# Designing a minibinder against a bacterial carbonic anhydrase

How does a small helical protein hold on to a surface that is part water-loving and part greasy? This site, on a carbonic anhydrase from an unclassified Candidatus Hydrogenedentes bacterium, sets charged helices beside loops carrying proline, histidine, leucine and asparagine. Any polar group that our 81-residue minibinder buries there gives up water and needs a partner in return.

Target sequence: MPTSTFACMINCMDGRVQEAVIRHLKARLGVDFVDAVTEPGPIAHLSKGASVWVDNIKACTDVSVEKHNAKALAIVGHFDCAGNPVSKEEQVKQLHQSVQVLKEWYPHLPIYALWVNEQLEVEEIVS

Starting binder: GKKKKLSANERRAKRFLRYEKKYKGNPEGYYYIARAGYKLMKHAFSKKEKKEVRREVPKNPKDVQKKYAEAVLKVYRKYYQ

Co-folded model of the target and the binder:
């Protein structure tokens, strides 16, 4: 019997941006499910170095990677983020820094940097 | 001793090499090779060897699993064969 396939998104807890990202990842990757690791503004935490917030993100993401065999990760910023009230330009910098952290943890997995705009459309951020 | 039981790391290496042989060239199979390689690297490779592997992984998500699997194999052959 085939097992279900997973990706993992590390996303803001903001309810406006959950469905758009899940739909994007399912379409982009062909996975059955997307695990959700959420915090207010996770890219701000990941870009700042060690913290209790980063430890929690890693612990949750480890469950997705190790128990669900997640095939890919996404790291997500978005417009009007209460937990990270900075410009899109600054969020793109934080996304790049967050990708580097995630590559250190999971060098075997593709990592997608995503930004959700005001129309709830997902933009893939290319380095 | 050494002919009785495999250590955990020897079992990880054997699994990685078996998956590499089984799935090499299969685009969907590279995930399985990479996952086995990740477990091998995480538990068995030195800090220097891990750094050598990471240097080979591409910046963008395309082909990460394939390139990572190839890098692990290259480092394994260099230091452990």
């Amino acid at each position: 019997m085939p097992t279900s396939t997973f990706a993992c998104m590390i996303n803001c807890m903001d309810g406006r941006v959950q469905e758009a990202v899940i739909r994007h990842l399912k379409a982009r990757l062909g996975v059955d499910f997307v695990d959700a690791v959420t915090e207010p503004g996770p890219i701000a935490h990941l870009s700042k170095g060690a913290s209790v917030w980063v430890d929690n993100i890693k612990a949750c993401t480890d469950v997705s990677v190790e128990k669900h065999n997640a095939k890919a990760l996404a790291i997500v910023g978005h417009f009007d983020c209460a937990g990270n009230p900075v410009s899109k330009e600054e969020q793109v910098k934080q996304l790049h820094q967050s990708v580097q952290v995630l590559k250190e943890w999971y060098p075997h997995l593709p990592i997608y940097a995503l930004w959700v705009n005001e129309q709830l459309e997902v933009e893939e951020i290319v380095s | 001793g050494k002919k009785k039981k495999l250590s955990a790391n020897e079992r990880r290496a054997k699994r990685f090499l078996r998956y590499e042989k089984k799935y090499k060239g299969n685009p969907e199979g590279y995930y399985y090779i990479a996952r086995a390689g990740y477990k091998l690297m995480k538990h068995a490779f030195s800090k220097k060897e891990k750094k050598e592997v990471r240097r080979e992984v591409p910046k963008n998500p395309k082909d990460v699993q394939k390139k990572y699997a190839e890098a692990v194999l290259k480092v394994y052959r260099k230091y452990y064969q």

Every structure and outcome here is computed, and none is measured. Each variant is built on the current lead and compared with it, beginning with the starting binder.

1. For Y38L, predicted binding to the target is far lower. Y38, on the binder's second helix, rests against target P107 and H108 and hydrogen-bonds to the W105 backbone. With leucine, the complex has no reliable modelled arrangement. The shorter side chain probably cannot replace the ring's reach and flat surface.

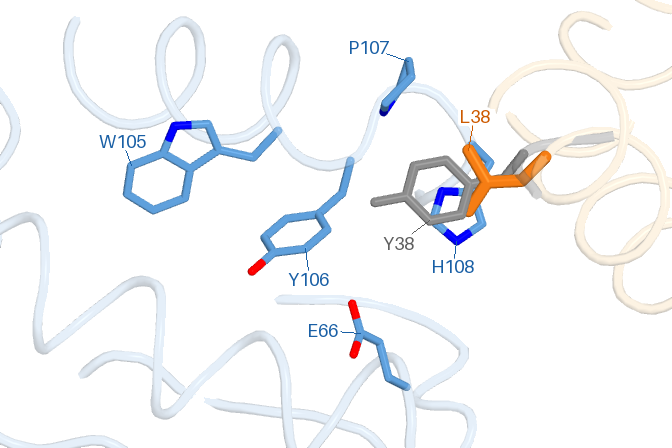
Y38L near target W105, P107 and H108, with the old side chain in gray, the new one in orange and target residues in blue. Throughout, dashed lines are the polar contacts of just the one model drawn; the text counts only contacts that most of the models share.

2. The modelling places V64D far below the current lead. V64, on the binder's fourth helix, nestles against target L109 and P110, while the aspartate variant cannot be placed with confidence. These nonpolar neighbors would offer a carboxylate little compensation for the water it sheds.

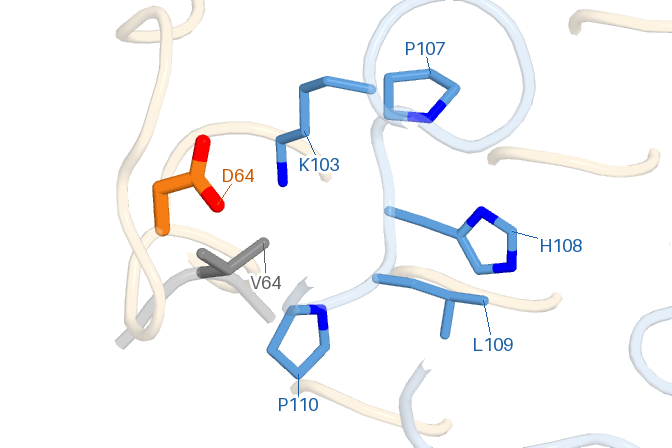
V64D beside target L109 and P110.

3. Y38R/V64S is likely a major setback. Both contacts with the target's P107–P110 loop change together, one to a flexible cation and the other to a small alcohol, and no dependable binding geometry emerges. Lost nonpolar packing is a plausible cause, though we cannot divide the blame.

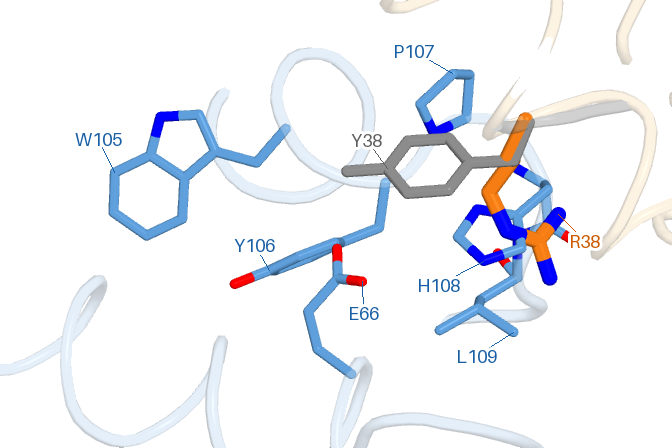
Y38R near target P107 and H108, with the variant laid onto the earlier design's pose.

4. Should the binder carry Y31N/Y68F, its predicted affinity will rise. Y31 lies against target N69 and K71 and hydrogen-bonds to the N69 backbone, whereas asparagine only grazes them. F68 keeps the tyrosine's contacts with target P107 and H108, so the hydroxyl looks dispensable. Binder R35 trades its hydrogen bond to N69 for one to the E66 backbone, and binder Q65 loses its bond to the K71 backbone. The contacts do not explain the gain, and neither substitution can take sole credit. Both are carried forward.

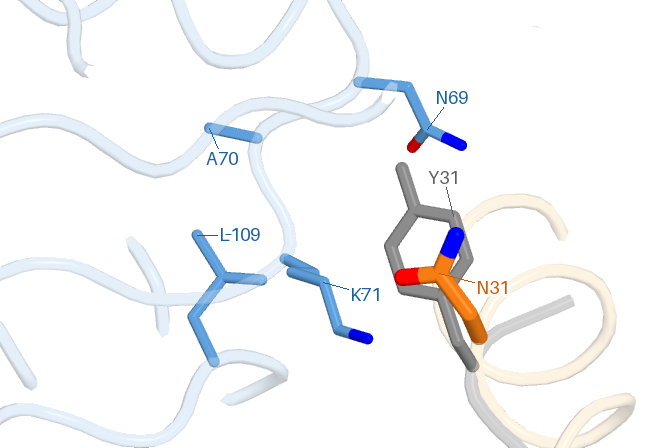
Y31N beside target N69, A70 and K71.

5. For the V64Y variant, we'd expect weaker binding than the current lead's. Tyrosine keeps valine's contacts with target L109 and P110, extends to P107 and H108, and hydrogen-bonds to the P107 backbone. However, binder K59 loses its backbone hydrogen bond to target K103, binder P61 leaves P110, and the salt bridge to target E66 passes from K42 to K39. The large ring seems to fit at its neighbors' expense.

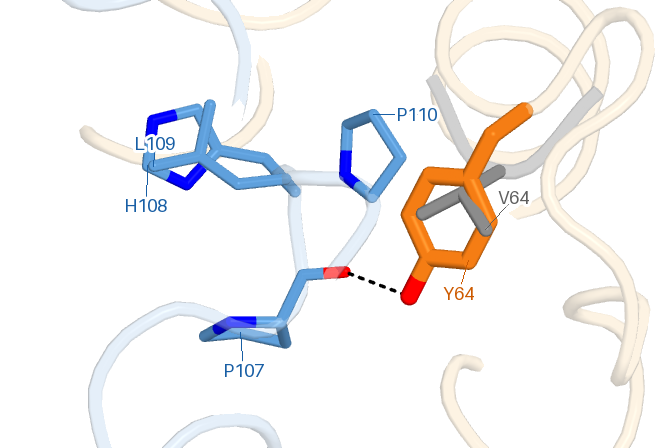
V64Y against target P107, H108, L109 and P110.

6. Introducing R54Y leaves predicted affinity about unchanged. R54, on the binder's third helix, forms a salt bridge with target E104 and a hydrogen bond to its backbone. Tyrosine gives up the bridge but keeps the backbone bond and leans on P107, while binder R35 regains its bond to N69. A long hydrogen-bond donor may be enough here, even without charge. The lead keeps arginine.

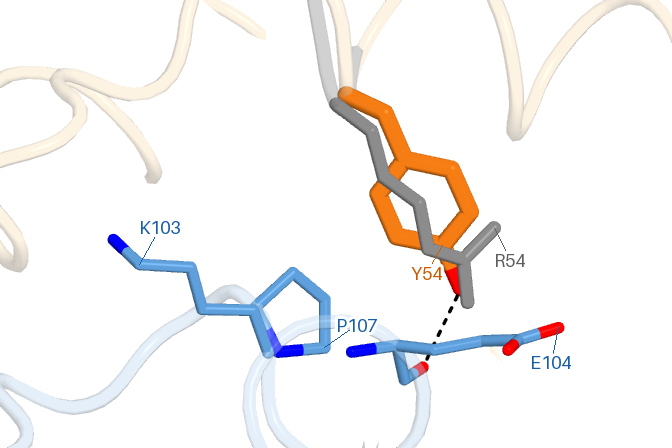
R54Y near target E104 and P107.

7. For Y38R/K39Y, computed binding is far lower. In the current lead, Y38 sits against target Y106, P107 and H108, and K39 just brushes E66. The variant finds no convincing position on the target. Losing the ring at 38 is a natural suspect, but the substitution at 39 may also contribute.

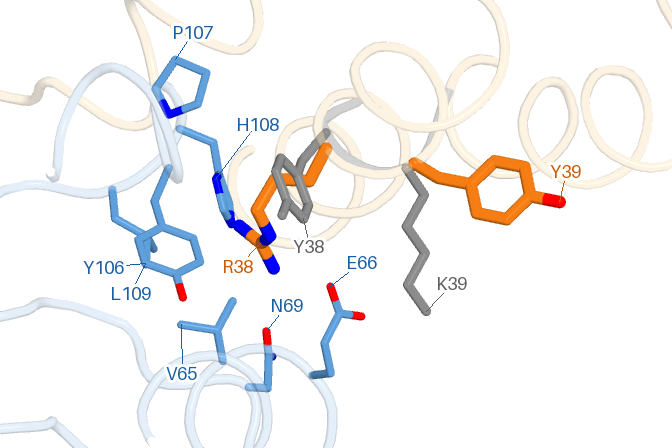
Y38R/K39Y near target E66, Y106, P107 and H108, with the variant laid onto the earlier design's pose.

8. The prediction puts M41E above the current lead. Methionine, on the second helix, presses against target P107, which glutamate scarcely reaches. Binder R35 recovers its hydrogen bond to N69, but that also happens with R54Y without benefit, so the contacts leave the gain unexplained. An acid might suit this lysine- and arginine-rich binder by easing internal repulsion. M41E joins the lead.

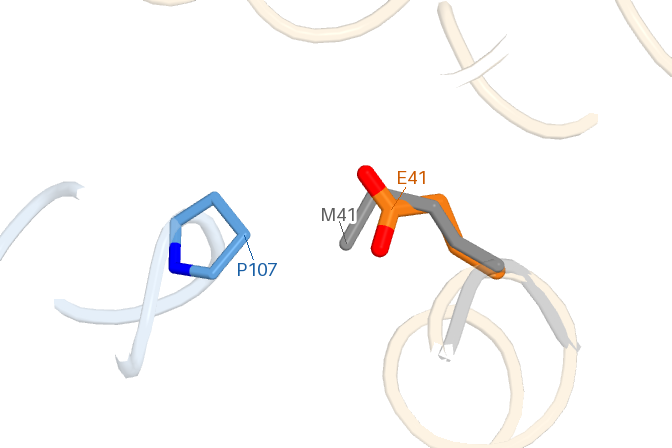
M41E beside target P107.

9. A34T is likely a large step backward. Alanine and threonine both make only glancing contact with target H108 from the second helix, so the contacts offer no explanation. Threonine branches close to the backbone and favors helices less than alanine does, which could disturb the helix that presents Y38.

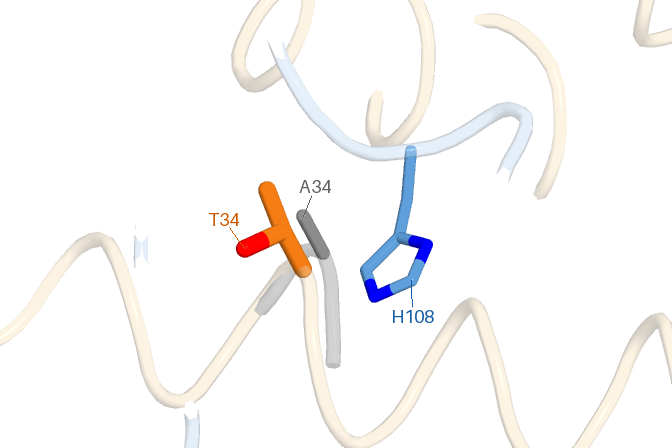
A34T beside target H108.

10. Should the binder carry N31Y, its affinity is expected to fall. Where asparagine skims target N69, A70 and K71, the restored tyrosine lies against N69 and K71 and hydrogen-bonds to the N69 backbone. Binder P58 and Q65 also regain bonds to the target backbone. The richer contact pattern does not account for the drop, but this reversal shows that asparagine is preferred in the current lead.

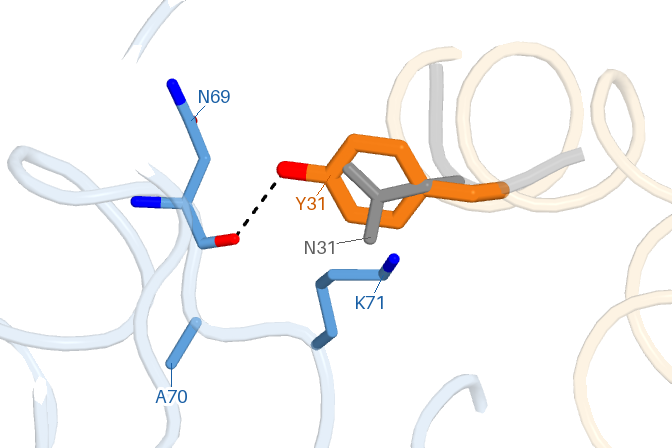
N31Y near target N69, A70 and K71.

11. With R54S, we'd expect binding to be weaker than the current lead's. Arginine holds target E104 through both side chain and backbone and also touches P107. Serine makes no lasting contact, and binder V64 slips off H108. Since tyrosine is tolerated, the trouble is probably lost reach more than lost charge.

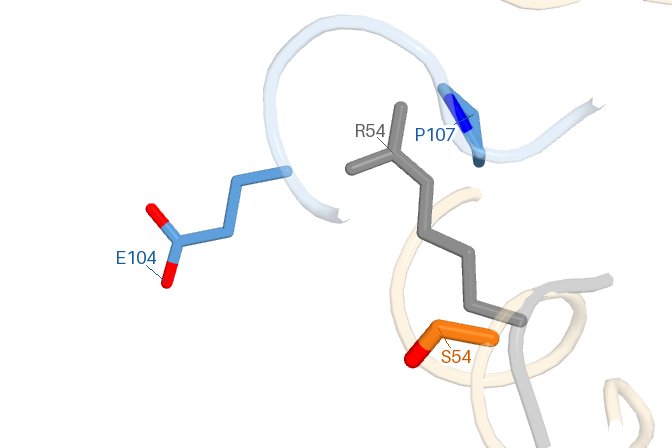
R54S near target E104 and P107.

12. Introducing R35L increases predicted affinity. From the second helix, arginine hydrogen-bonds to target N69 and the E66 backbone, while leucine simply rests against N69. Binder A34 now settles onto H108, although Y38 loses a hydrogen bond to E66 and Q65 leaves P110. Leucine is less flexible and cheaper to strip of water, which may outweigh the missing bonds. It is carried forward.

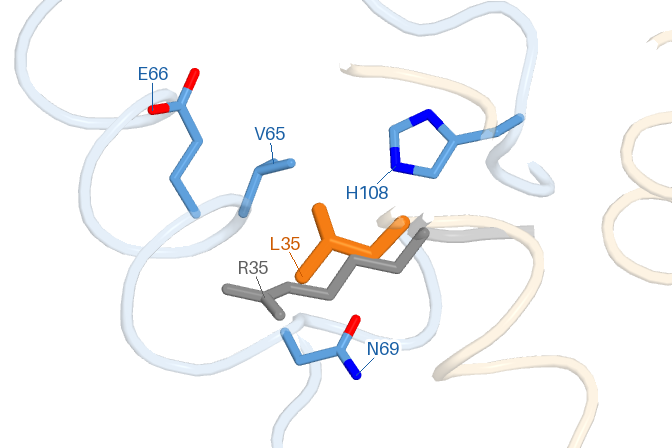
R35L near target E66, N69 and H108.

13. For Y38M/R54E, modelled binding is far lower. Y38 spans target E66, Y106, P107 and H108, but methionine retains only H108. Glutamate at 54 loses arginine's hold on E104 and P107, perhaps repelled by E104's like charge. Binder K59 also loses its backbone bond to K103. Either substitution could be costly, and their effects cannot be separated.

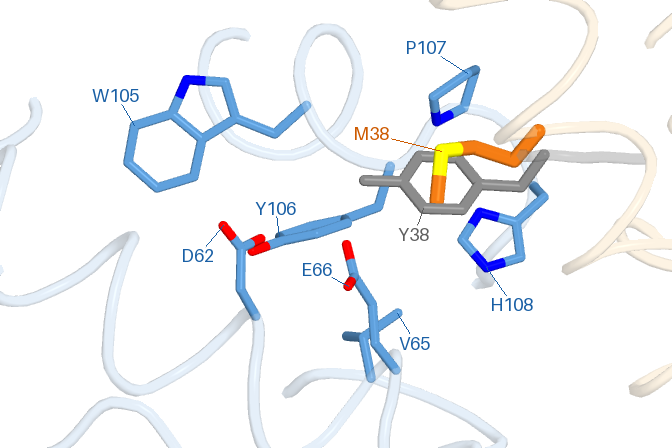
Y38M near target E66, Y106, P107 and H108.

14. The calculation places K39L/P61A far below the current lead. K39 only grazes target E66, while P61, in the loop before the binder's fourth helix, sits against target Y112. The variant has no trustworthy modelled placement. Alanine may loosen the loop and forfeit proline's contact with the aromatic ring, but the lost lysine could matter too.

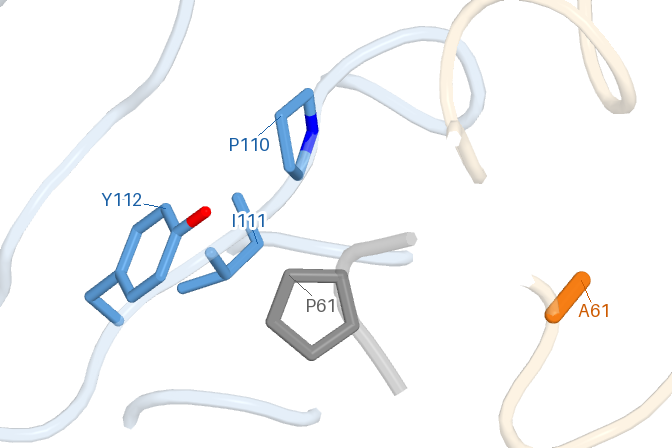
P61A near target P110 and Y112, with the variant laid onto the earlier design's pose.

15. K39A is likely a major setback. The lysine's faint contact with target E66 does not explain why the alanine variant cannot be docked with confidence. Charge attraction acts beyond touching distance, so K39 may help orient the binder toward this acidic spot. That would also fit the paired variants containing K39Y and K39L.

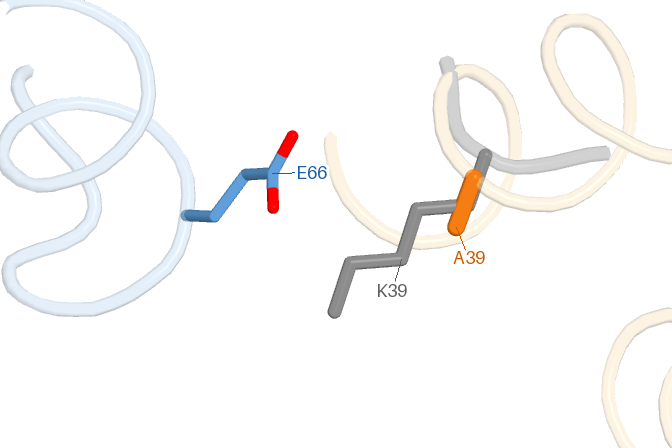
K39A beside target E66.

16. Should the binder carry V64H/F68L, its predicted affinity will fall sharply. V64 covers target H108, L109 and P110, and F68, one helical turn along, covers P107 and H108. With both replaced, the model settles on no credible complex. Histidine is larger and more polar than valine, and leucine lacks phenylalanine's flat face, so either could spoil the fit.

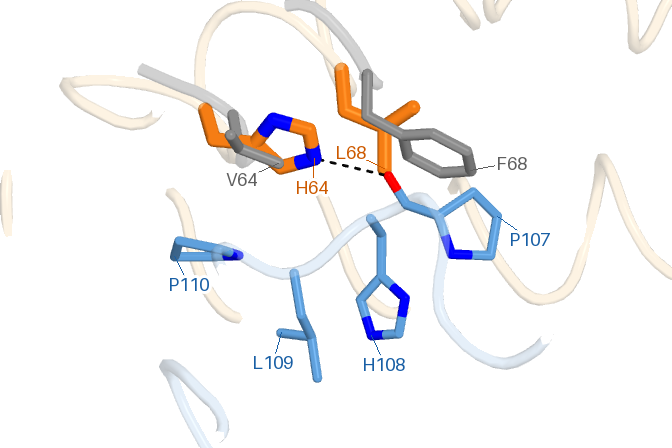
V64H/F68L near target P107, H108, L109 and P110.

The best design overall carries Y31N/R35L/M41E/Y68F. It is predicted to bind far better than the starting binder, and its interface is modelled with confidence.

Final binder: GKKKKLSANERRAKRFLRYEKKYKGNPEGYNYIALAGYKLEKHAFSKKEKKEVRREVPKNPKDVQKKFAEAVLKVYRKYYQ

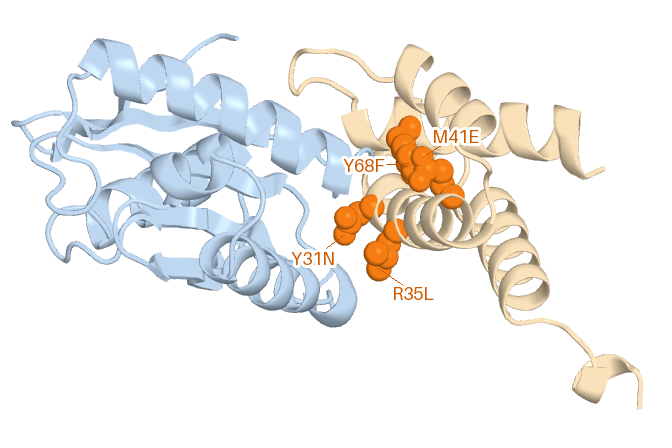
The final complex, with the target in pale blue, the binder in pale orange and the side chains that differ from the start as orange spheres.

So what does this target want? The predictions favor a close, largely nonpolar fit around its P107–P110 loop. On the binder, that means tyrosine at 38, compact valine at 64, alanine at 34 and an aromatic ring at 68, with P61 nearby against target Y112. Beside target N69, they favor leucine at 35 and asparagine at 31, which hydrogen-bonds to it in the final model.

Around that center, they favor a long hydrogen-bond donor at 54, arginine or tyrosine, to reach target E104. Glutamate is preferred to methionine at 41, and lysine is worth keeping at 39 despite its minimal contact. The final model also retains binder K42's salt bridge to target E66 and binder K59's backbone bond to target K103, though neither position is varied.

The predictions argue against removing the ring at 38, putting an acid or a bulky ring at 64, placing threonine at 34, or cutting 39 or 54 down to a small side chain. They also discourage judging by contacts alone: tyrosine at 31 or 64 touches more of the target, yet is predicted to bind less well.